Biochemist: The target is a Nudix hydrolase domain-containing protein from Actinomycetota: MTERFHVIPAAYVLLTRPAQEAEALEVLLNHRQGTGYMDGHWAFGAAGHVERGETVHAASVREAAEELGVRIEEADLVPLTVMHRTGISGEPIDERVDFFFSVSRWEGTPSVQEPEKSAALQWFRLDQLPEPVVPHELNVLTGVRDWALEEITSFGFTPAEAQEQATAAGRQEETNDPSHP

The starting design is a 71-residue minibinder: LTEEEKRRYRRLAELFLSYILRALPESRKEEVREEFNRELDEVINAAKSLEEFKREARKIIKRFREEAERQ

Backbone model:
Amino acid sequence: MTERFHVIPAAYVLLTRPAQEAEALEVLLNHRQGTGYMDGHWAFGAAGHVERGETVHAASVREAAEELGVRIEEADLVPLTVMHRTGISGEPIDERVDFFFSVSRWEGTPSVQEPEKSAALQWFRLDQLPEPVVPHELNVLTGVRDWALEEITSFGFTPAEAQEQATAAGRQEETNDPSHP
Amino acid sequence: LTEEEKRRYRRLAELFLSYILRALPESRKEEVREEFNRELDEVINAAKSLEEFKREARKIIKRFREEAERQ
């Protein structure tokens, strides 16, 4: 019966550490493979849908354990932004509210727990991010880098953002289609 | 700087402060947080541009991190 517009909540966790230069940070990114979404792009170290009955903080802790093998305390999560996001497909799965957190302490050593979905974990300086990065996640990373990230953000609603997502989707398709010149 | 920009800069500075505080014993964390935020507020209130803020904030972050790491 529901005719209301729905969005899917997701939680994203960015592990951070100091760079060698005292005023800079490094961030842990995950190289996506085999997921069917933005494969070949770098993304936040851990992320996933919030499950029924779960808070976004609990989801953040769970995803970090499942994907990185680390234990995070909810009290250590620092909110970065809450993003209302739309994708290029018009499909319900691409209508999101994304909760982005960072964390600077955890138990354990981050490692790839799901190698069928992640090719690598790697630390990058926030001012020397790799290419390509998933577009909406890049928006958050550059917002932090440039001291421009709002507490509440939107992504995918402007023509430029839609084009950015379409271009990223084309990169994935070219990777999966060897006939392309 | 607008009041929104000042709040944003204070919020994002937490990313650096959290690391600085982690390097310190618990007994020092509140004092250092207060000192860091006081100095950051001085820069926020004086800065006329994002570039000026970034330049001055970098000096604060560097000094506090180096002092904390000497512990």
């Amino acid at each position: 019966m529901t005719e209301r517009f729905h969005v899917i909540p997701a939680a994203y966790v960015l592990l951070t550490r100091p760079a060698q230069e005292a005023e800079a940070l490094e961030v842990l990114l995950n190289h996506r493979q085999g997921t069917g979404y933005m494969d070949g792009h770098w993304a936040f170290g851990a992320a996933g849908h919030v499950e029924r009955g779960e808070t976004v903080h609990a989801a953040s802790v769970r995803e970090a354990a499942e994907e990185l093998g680390v234990r995070i305390e909810e009290a250590d999560l620092v909110p970065l932004t809450v993003m209302h996001r739309t994708g290029i497909s018009g499909e319900p799965i691409d209508e999101r509210v994304d909760f982005f957190f960072s964390v600077s302490r955890w138990e354990g050593t981050p490692s790839v727990q799901e190698p069928e979905k992640s090719a690598a974990l790697q630390w990058f300086r926030l001012d020397q991010l790799p290419e390509p990065v998933v577009p909406h996640e890049l928006n958050v990373l550059t917002g932090v880098r440039d001291w421009a990230l709002e507490e509440i953000t939107s992504f995918g609603f402007t023509p430029a953002e839609a084009q950015e997502q379409a271009t990223a989707a084309g990169r994935q398709e070219e990777t999966n289609d060897p006939s392309h010149p | 700087l607008t009041e929104e920009e000042k709040r944003r800069y204070r919020r994002l500075a937490e990313l650096f402060l959290s690391y600085i505080l982690r390097a310190l014993p618990e007994s020092r964390k509140e004092e250092v947080r207060e000192e860091f935020n006081r100095e950051l507020d001085e820069v926020i209130n004086a800065a006329k541009s994002l570039e000026e803020f970034k330049r001055e904030a970098r000096k604060i972050i560097k000094r506090f991190r180096e002092e904390a790491e000497r512990q």

Where do they meet?

Structural biologist: Binder helices 1 and 3 face target strands carrying Pro18, Leu25 and Leu80, and loops carrying Glu23, Ser104, Arg105 and Trp147 through Glu151. Every structure and outcome here is computed, and none is measured.

Biochemist: Does mutating the binder's arginine 22 to asparagine leave binding unchanged?

Structural biologist: No, predicted binding rises sharply. Arginine hydrogen-bonds to the backbone of target Ser104 and rests against Arg105. Asparagine also bonds to Ser104 and touches Arg105, so the gain may come from removing a positive charge beside another. This design becomes the baseline.

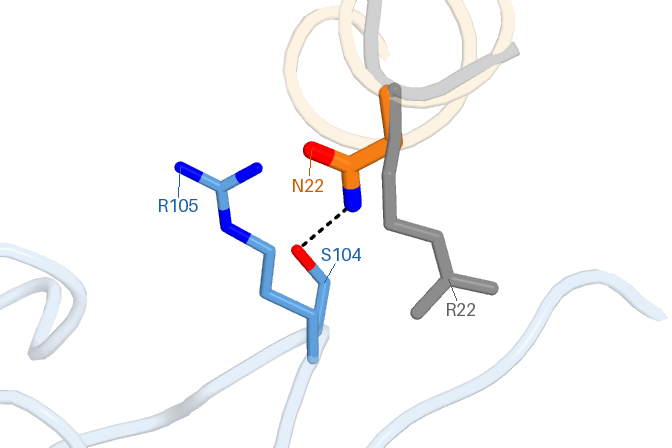
Arginine 22 to asparagine beside target Ser104 and Arg105, with the old side chain gray, the new one orange and target residues blue. These views use one predicted model apiece and draw its polar contacts as dashes; the discussion ignores those that don't recur across predictions.

Biochemist: Is arginine 11 to methionine favourable or unfavourable?

Structural biologist: Strongly unfavourable in the prediction. Arginine forms a salt bridge with target Glu151 and hydrogen-bonds to the backbones of Leu80 and Leu149. Methionine merely lies against Glu151, and losing those polar links probably explains the drop. Arg11 stays.

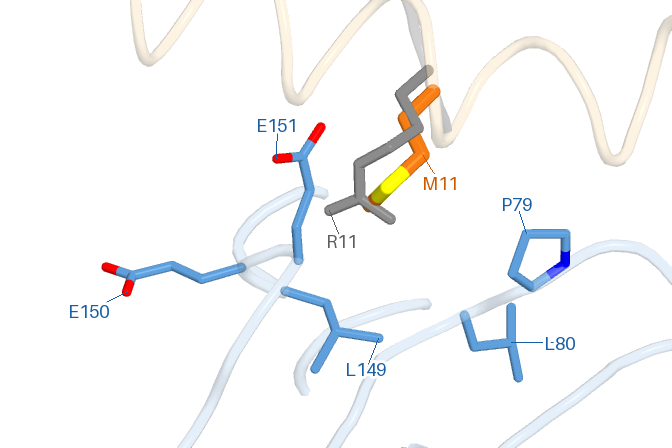
Arginine 11 to methionine, with target Leu80, Leu149 and Glu151.

Biochemist: Do serine 18 to alanine and arginine 58 to leucine make the association less stable?

Structural biologist: Yes, it is predicted to be less stable, so neither is kept. Alanine lacks the hydroxyl that bonds to target Ser104, while leucine, like arginine, touches target Glu23. The missing bond is a plausible cause, though the mutations aren't separated.

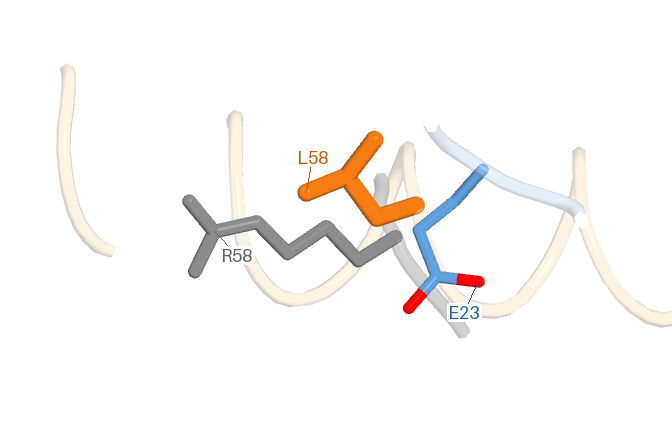
Arginine 58 to leucine, with target Glu23.

Biochemist: Is binding unchanged by asparagine 22 to histidine with arginine 58 to glycine?

Structural biologist: No, computed binding goes up. Histidine touches and hydrogen-bonds to both target Ser104 and Arg105, whereas asparagine bonds only to Ser104. Glycine gives up most of the contact with target Glu23. Either mutation could be responsible, and both enter the baseline.

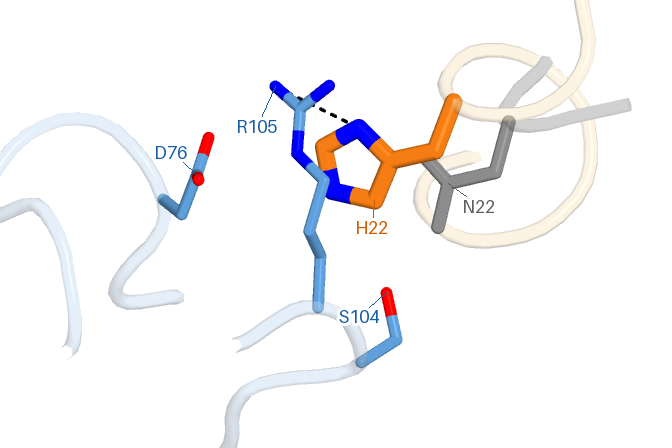
Asparagine 22 to histidine, with target Asp76, Ser104 and Arg105.

Biochemist: Take leucine 15 to isoleucine, phenylalanine 16 to histidine and arginine 65 to isoleucine. Favourable or unfavourable?

Structural biologist: Favourable, as modelled. Leucine touches target Leu80, while isoleucine also reaches Leu25 and Val144, perhaps fitting this hydrophobic patch better. Histidine keeps phenylalanine's contacts with target Leu25 and Trp147 but loses Glu23. Binder Ile65 still meets target Pro18 and Ala22, without arginine's bond to the Ala19 backbone. Meanwhile, binder Tyr19 gains a backbone hydrogen bond to target Ser104 as binder His22 loses its bond there. All three mutations carry forward, with no single one earning the credit.

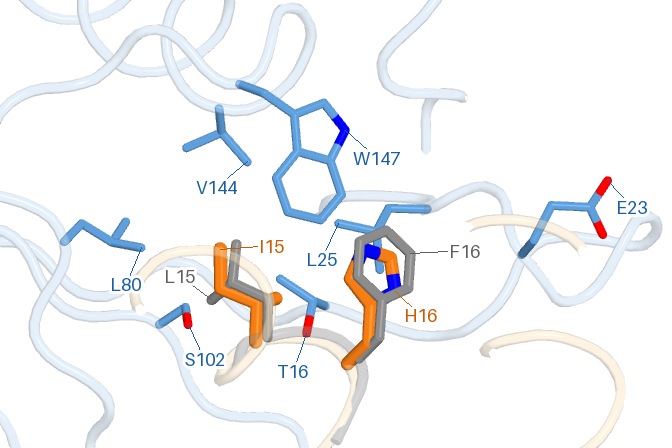
Leucine 15 to isoleucine and phenylalanine 16 to histidine, with target Leu25, Leu80, Val144 and Trp147.

Biochemist: Do isoleucine 15 to valine, tyrosine 19 to tryptophan and lysine 62 to histidine destabilize the complex?

Structural biologist: Yes, its expected stability falls. The shorter valine only grazes target Leu25 and Leu80 and no longer reaches Val144. Tryptophan keeps tyrosine's contacts, and position 62 shifts from target Glu23 to Ala22. An underfilled hydrophobic patch is one reasonable reading. The baseline stands.

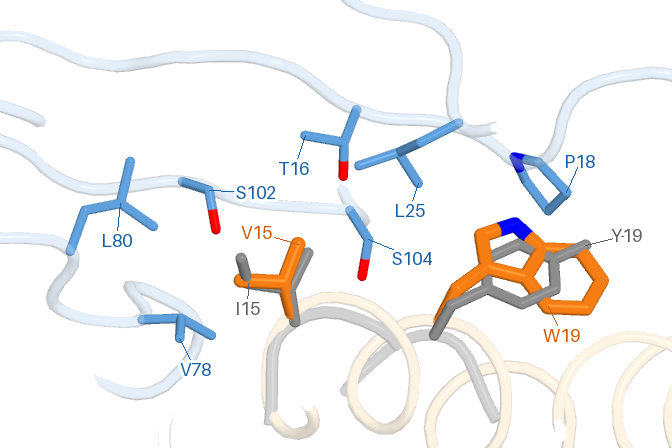
Isoleucine 15 to valine and tyrosine 19 to tryptophan, with target Pro18, Leu25, Leu80 and Ser104.

Biochemist: Does glutamate 4 to lysine leave binding unchanged?

Structural biologist: Yes, predicted binding is about the same. Glutamate sits near the like charge of target Glu150, and lysine hardly reaches that residue. Any repulsion there seems to cost little, and Glu4 remains.

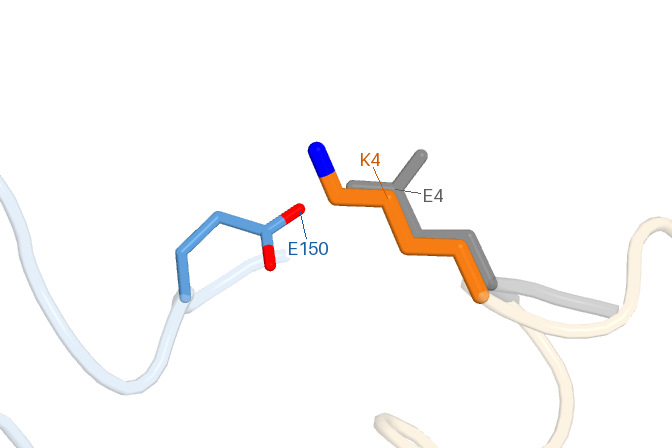
Glutamate 4 to lysine, with target Glu150.

Biochemist: Is histidine 22 to asparagine favourable or unfavourable on this baseline?

Structural biologist: Neither; the prediction looks neutral. Asparagine loses histidine's contact with target Asp76 but hydrogen-bonds to Ser104 as well as Arg105. Both seem to suit the site, which hints that glycine 58 contributes to the earlier paired gain, although the background differs. His22 stays.

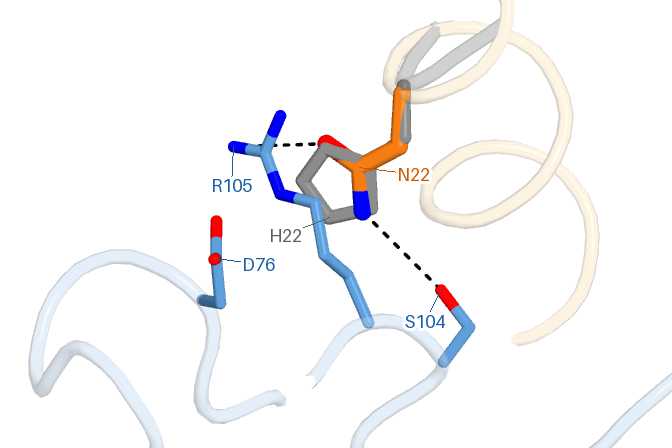
Histidine 22 to asparagine, with target Asp76, Ser104 and Arg105.

Biochemist: Is the association less stable with histidine 16 to lysine and leucine 50 to tyrosine?

Structural biologist: Yes, the modelled association weakens. Lysine keeps target Leu25 and bonds to the Glu23 backbone, but loses histidine's contact with Trp147. Tyrosine keeps leucine's contact with target Trp147 and adds a bond to the Asp146 backbone. Binder Lys54 also leaves target Trp147, and binder Ile65 leaves target Pro18. The new bonds apparently don't repay the lost packing, and neither mutation is kept.

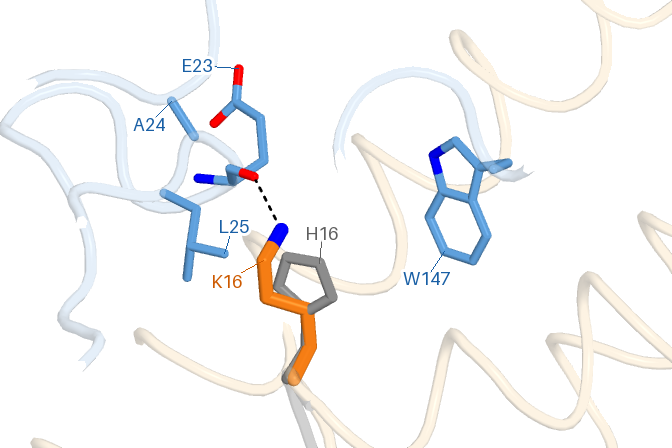
Histidine 16 to lysine, with target Glu23, Leu25 and Trp147.

Biochemist: Do arginine 8 to glutamate, serine 18 to asparagine and lysine 62 to arginine leave binding as it is?

Structural biologist: No, computed binding drops steeply. Binder Arg8 forms a salt bridge with target Glu150 and bonds to the Trp147 backbone. Glutamate bonds to the Glu150 backbone instead, bringing negative charge near Glu151. Asparagine loses serine's bond to target Ser104, while Arg62 gains a salt bridge with target Glu23. Charge reversal beside an acidic loop probably contributes, and the baseline holds.

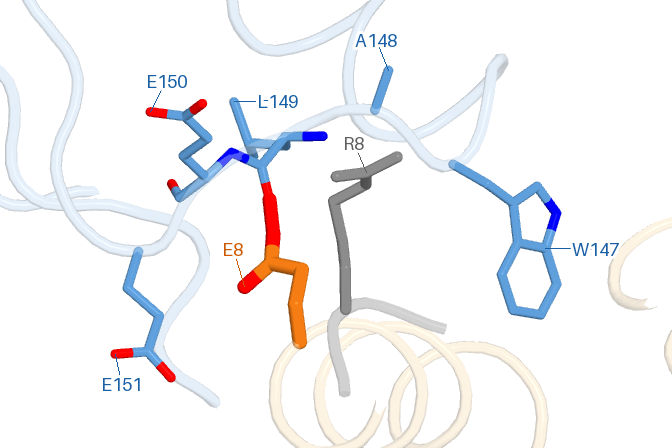
Arginine 8 to glutamate, with target Trp147, Glu150 and Glu151.

Biochemist: Are tyrosine 9 to valine, leucine 12 to tryptophan and isoleucine 61 to histidine favourable or unfavourable together?

Structural biologist: Very unfavourable in the prediction, so none is kept. All three original residues touch target Trp147. The variant cannot be placed reliably on the target, so there are no new contacts to explain the result.

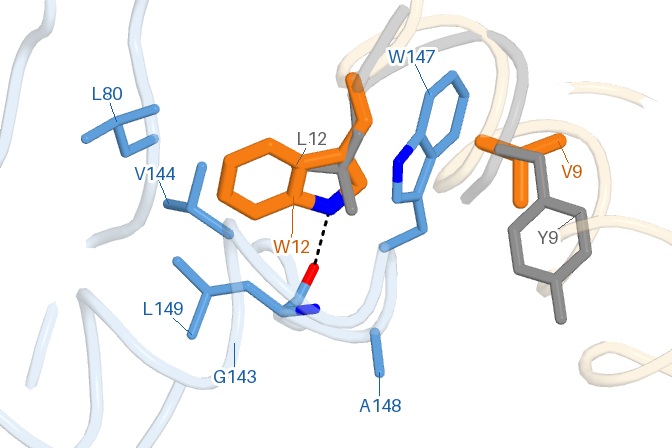
Leucine 12 to tryptophan and tyrosine 9 to valine, with target Val144, Trp147 and Leu149.

Biochemist: Does arginine 11 to valine make the association less stable?

Structural biologist: Yes, far less stable as modelled. Valine touches target Leu80 but cannot supply arginine's hydrogen bonds or its salt bridge to Glu151. As with methionine, binder Arg8 also loses its bond to target Trp147. Both hydrophobic replacements suggest a need for arginine's polar tip, and Arg11 remains.

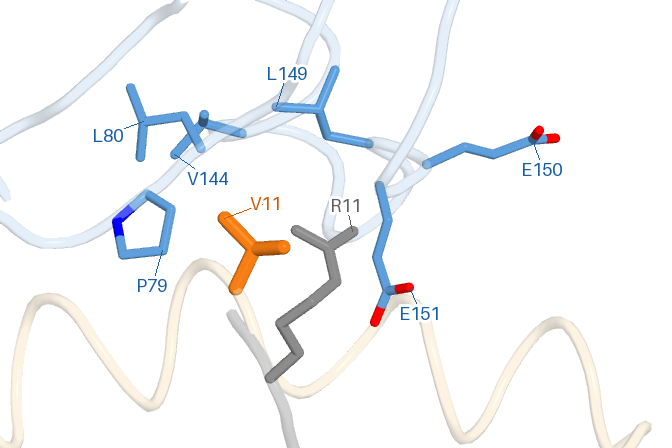
Arginine 11 to valine, with target Leu80, Leu149 and Glu151.

Biochemist: Is binding unchanged after leucine 12 to methionine, phenylalanine 53 to tryptophan and glycine 58 to threonine?

Structural biologist: No, expected binding falls a long way. Binder Leu12 and Phe53 both lie against target Trp147, and Gly58 just brushes target Glu23. Crowding is conceivable, but the new arrangement is too uncertain to show a cause. The baseline is retained.

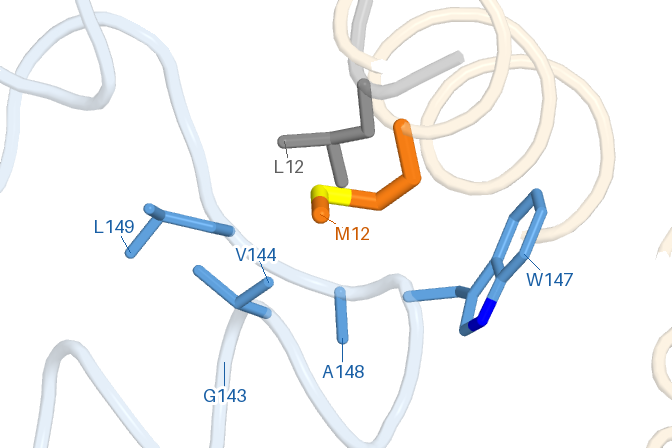
Leucine 12 to methionine, with target Val144, Trp147 and Leu149.

Biochemist: What about arginine 8 to tryptophan, serine 18 to tyrosine and tyrosine 19 to histidine: favourable or unfavourable?

Structural biologist: Predicted to be highly unfavourable. In the baseline, Arg8 holds the target's loop around Glu150, while binder Ser18 and Tyr19 bond to target Ser104. No dependable complex emerges for this design, so contacts can't apportion the loss. None carries forward.

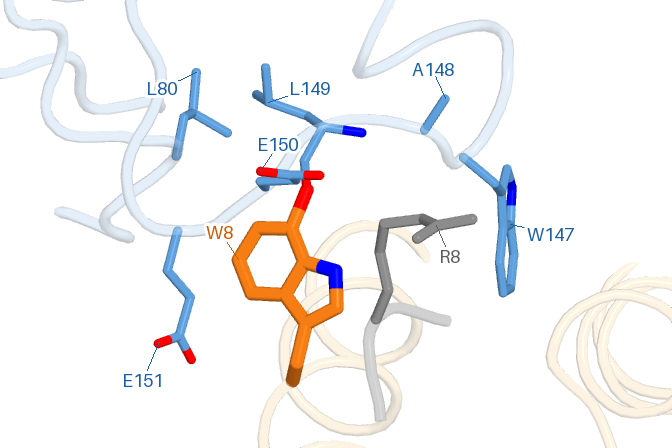
Arginine 8 to tryptophan, with target Trp147, Glu150 and Glu151.

Biochemist: Do leucine 12 to methionine, alanine 13 to isoleucine and histidine 16 to phenylalanine lower the complex's stability?

Structural biologist: Yes, computed stability declines. All three positions still touch target Trp147. Methionine trades target Leu149 for Val144, and phenylalanine adds Glu23. However, binder Ile15 loses target Val144 and binder Ile61 loses target Trp147, suggesting that the new side chains displace their neighbours. The baseline stays.

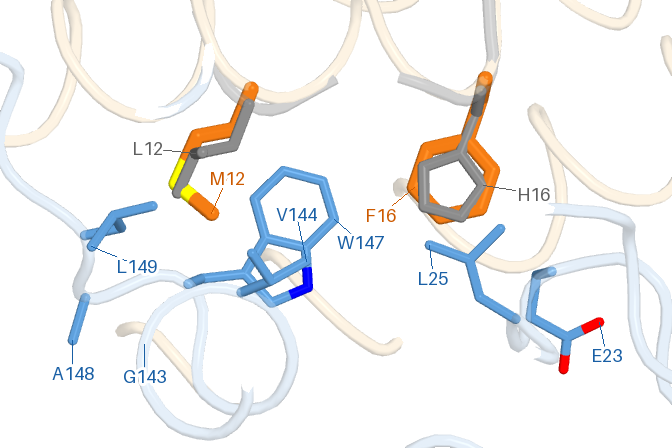
Leucine 12 to methionine and histidine 16 to phenylalanine, with target Glu23, Leu25, Val144 and Trp147.

Biochemist: Do glutamate 4 to arginine, tyrosine 9 to lysine and histidine 22 to asparagine leave binding unchanged?

Structural biologist: Yes, roughly unchanged in the prediction. Arginine turns the like-charge pairing with target Glu150 into a salt bridge, lysine keeps tyrosine's contact with Trp147, and asparagine bonds to Ser104 and Arg105. Binder Leu50 loses target Trp147 and binder Ile61 loses target Glu23, so gains and losses may cancel. These mutations aren't adopted.

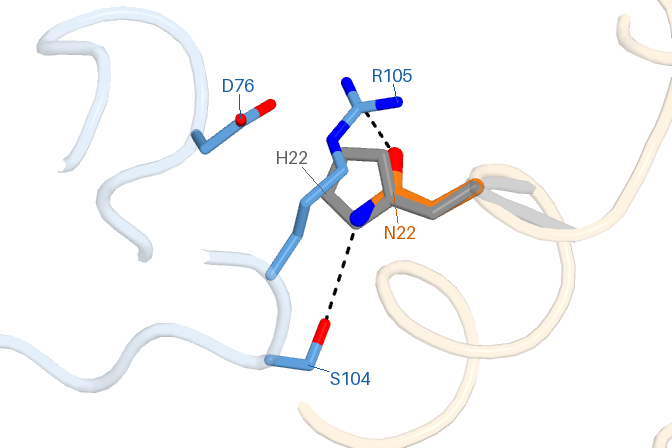
Histidine 22 to asparagine, with target Asp76, Ser104 and Arg105.

Biochemist: Which design comes out best overall?

Structural biologist: The one carrying Ile15, His16, His22, Gly58 and Ile65. Its interface is confidently modelled, and it is predicted to bind far better than the start: LTEEEKRRYRRLAEIHLSYILHALPESRKEEVREEFNRELDEVINAAKSLEEFKREAGKIIKRFIEEAERQ

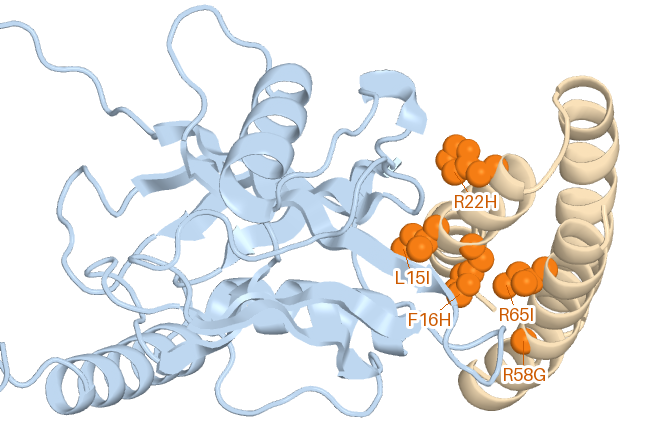
The final complex, with the target pale blue, the binder pale orange and side chains that differ from the start as orange spheres.

Biochemist: So what does this target want from a binder?

Structural biologist: The predictions favour arginine at binder position 11, bonding to the target's backbone and Glu151, and probably at 8, facing Glu150. Beside target Arg105, they favour histidine or asparagine over arginine at 22. Evidence from combined mutations is less direct, but supports isoleucine at 15 for the hydrophobic patch, serine at 18 for target Ser104, and binder Leu12, Ala13, His16, Phe53 and Ile61 around target Trp147. Position 4 appears to tolerate either charge. The predictions argue against hydrophobic replacements at 11 and, more tentatively, an acid at 8, a smaller side chain at 15 or extra bulk around target Trp147.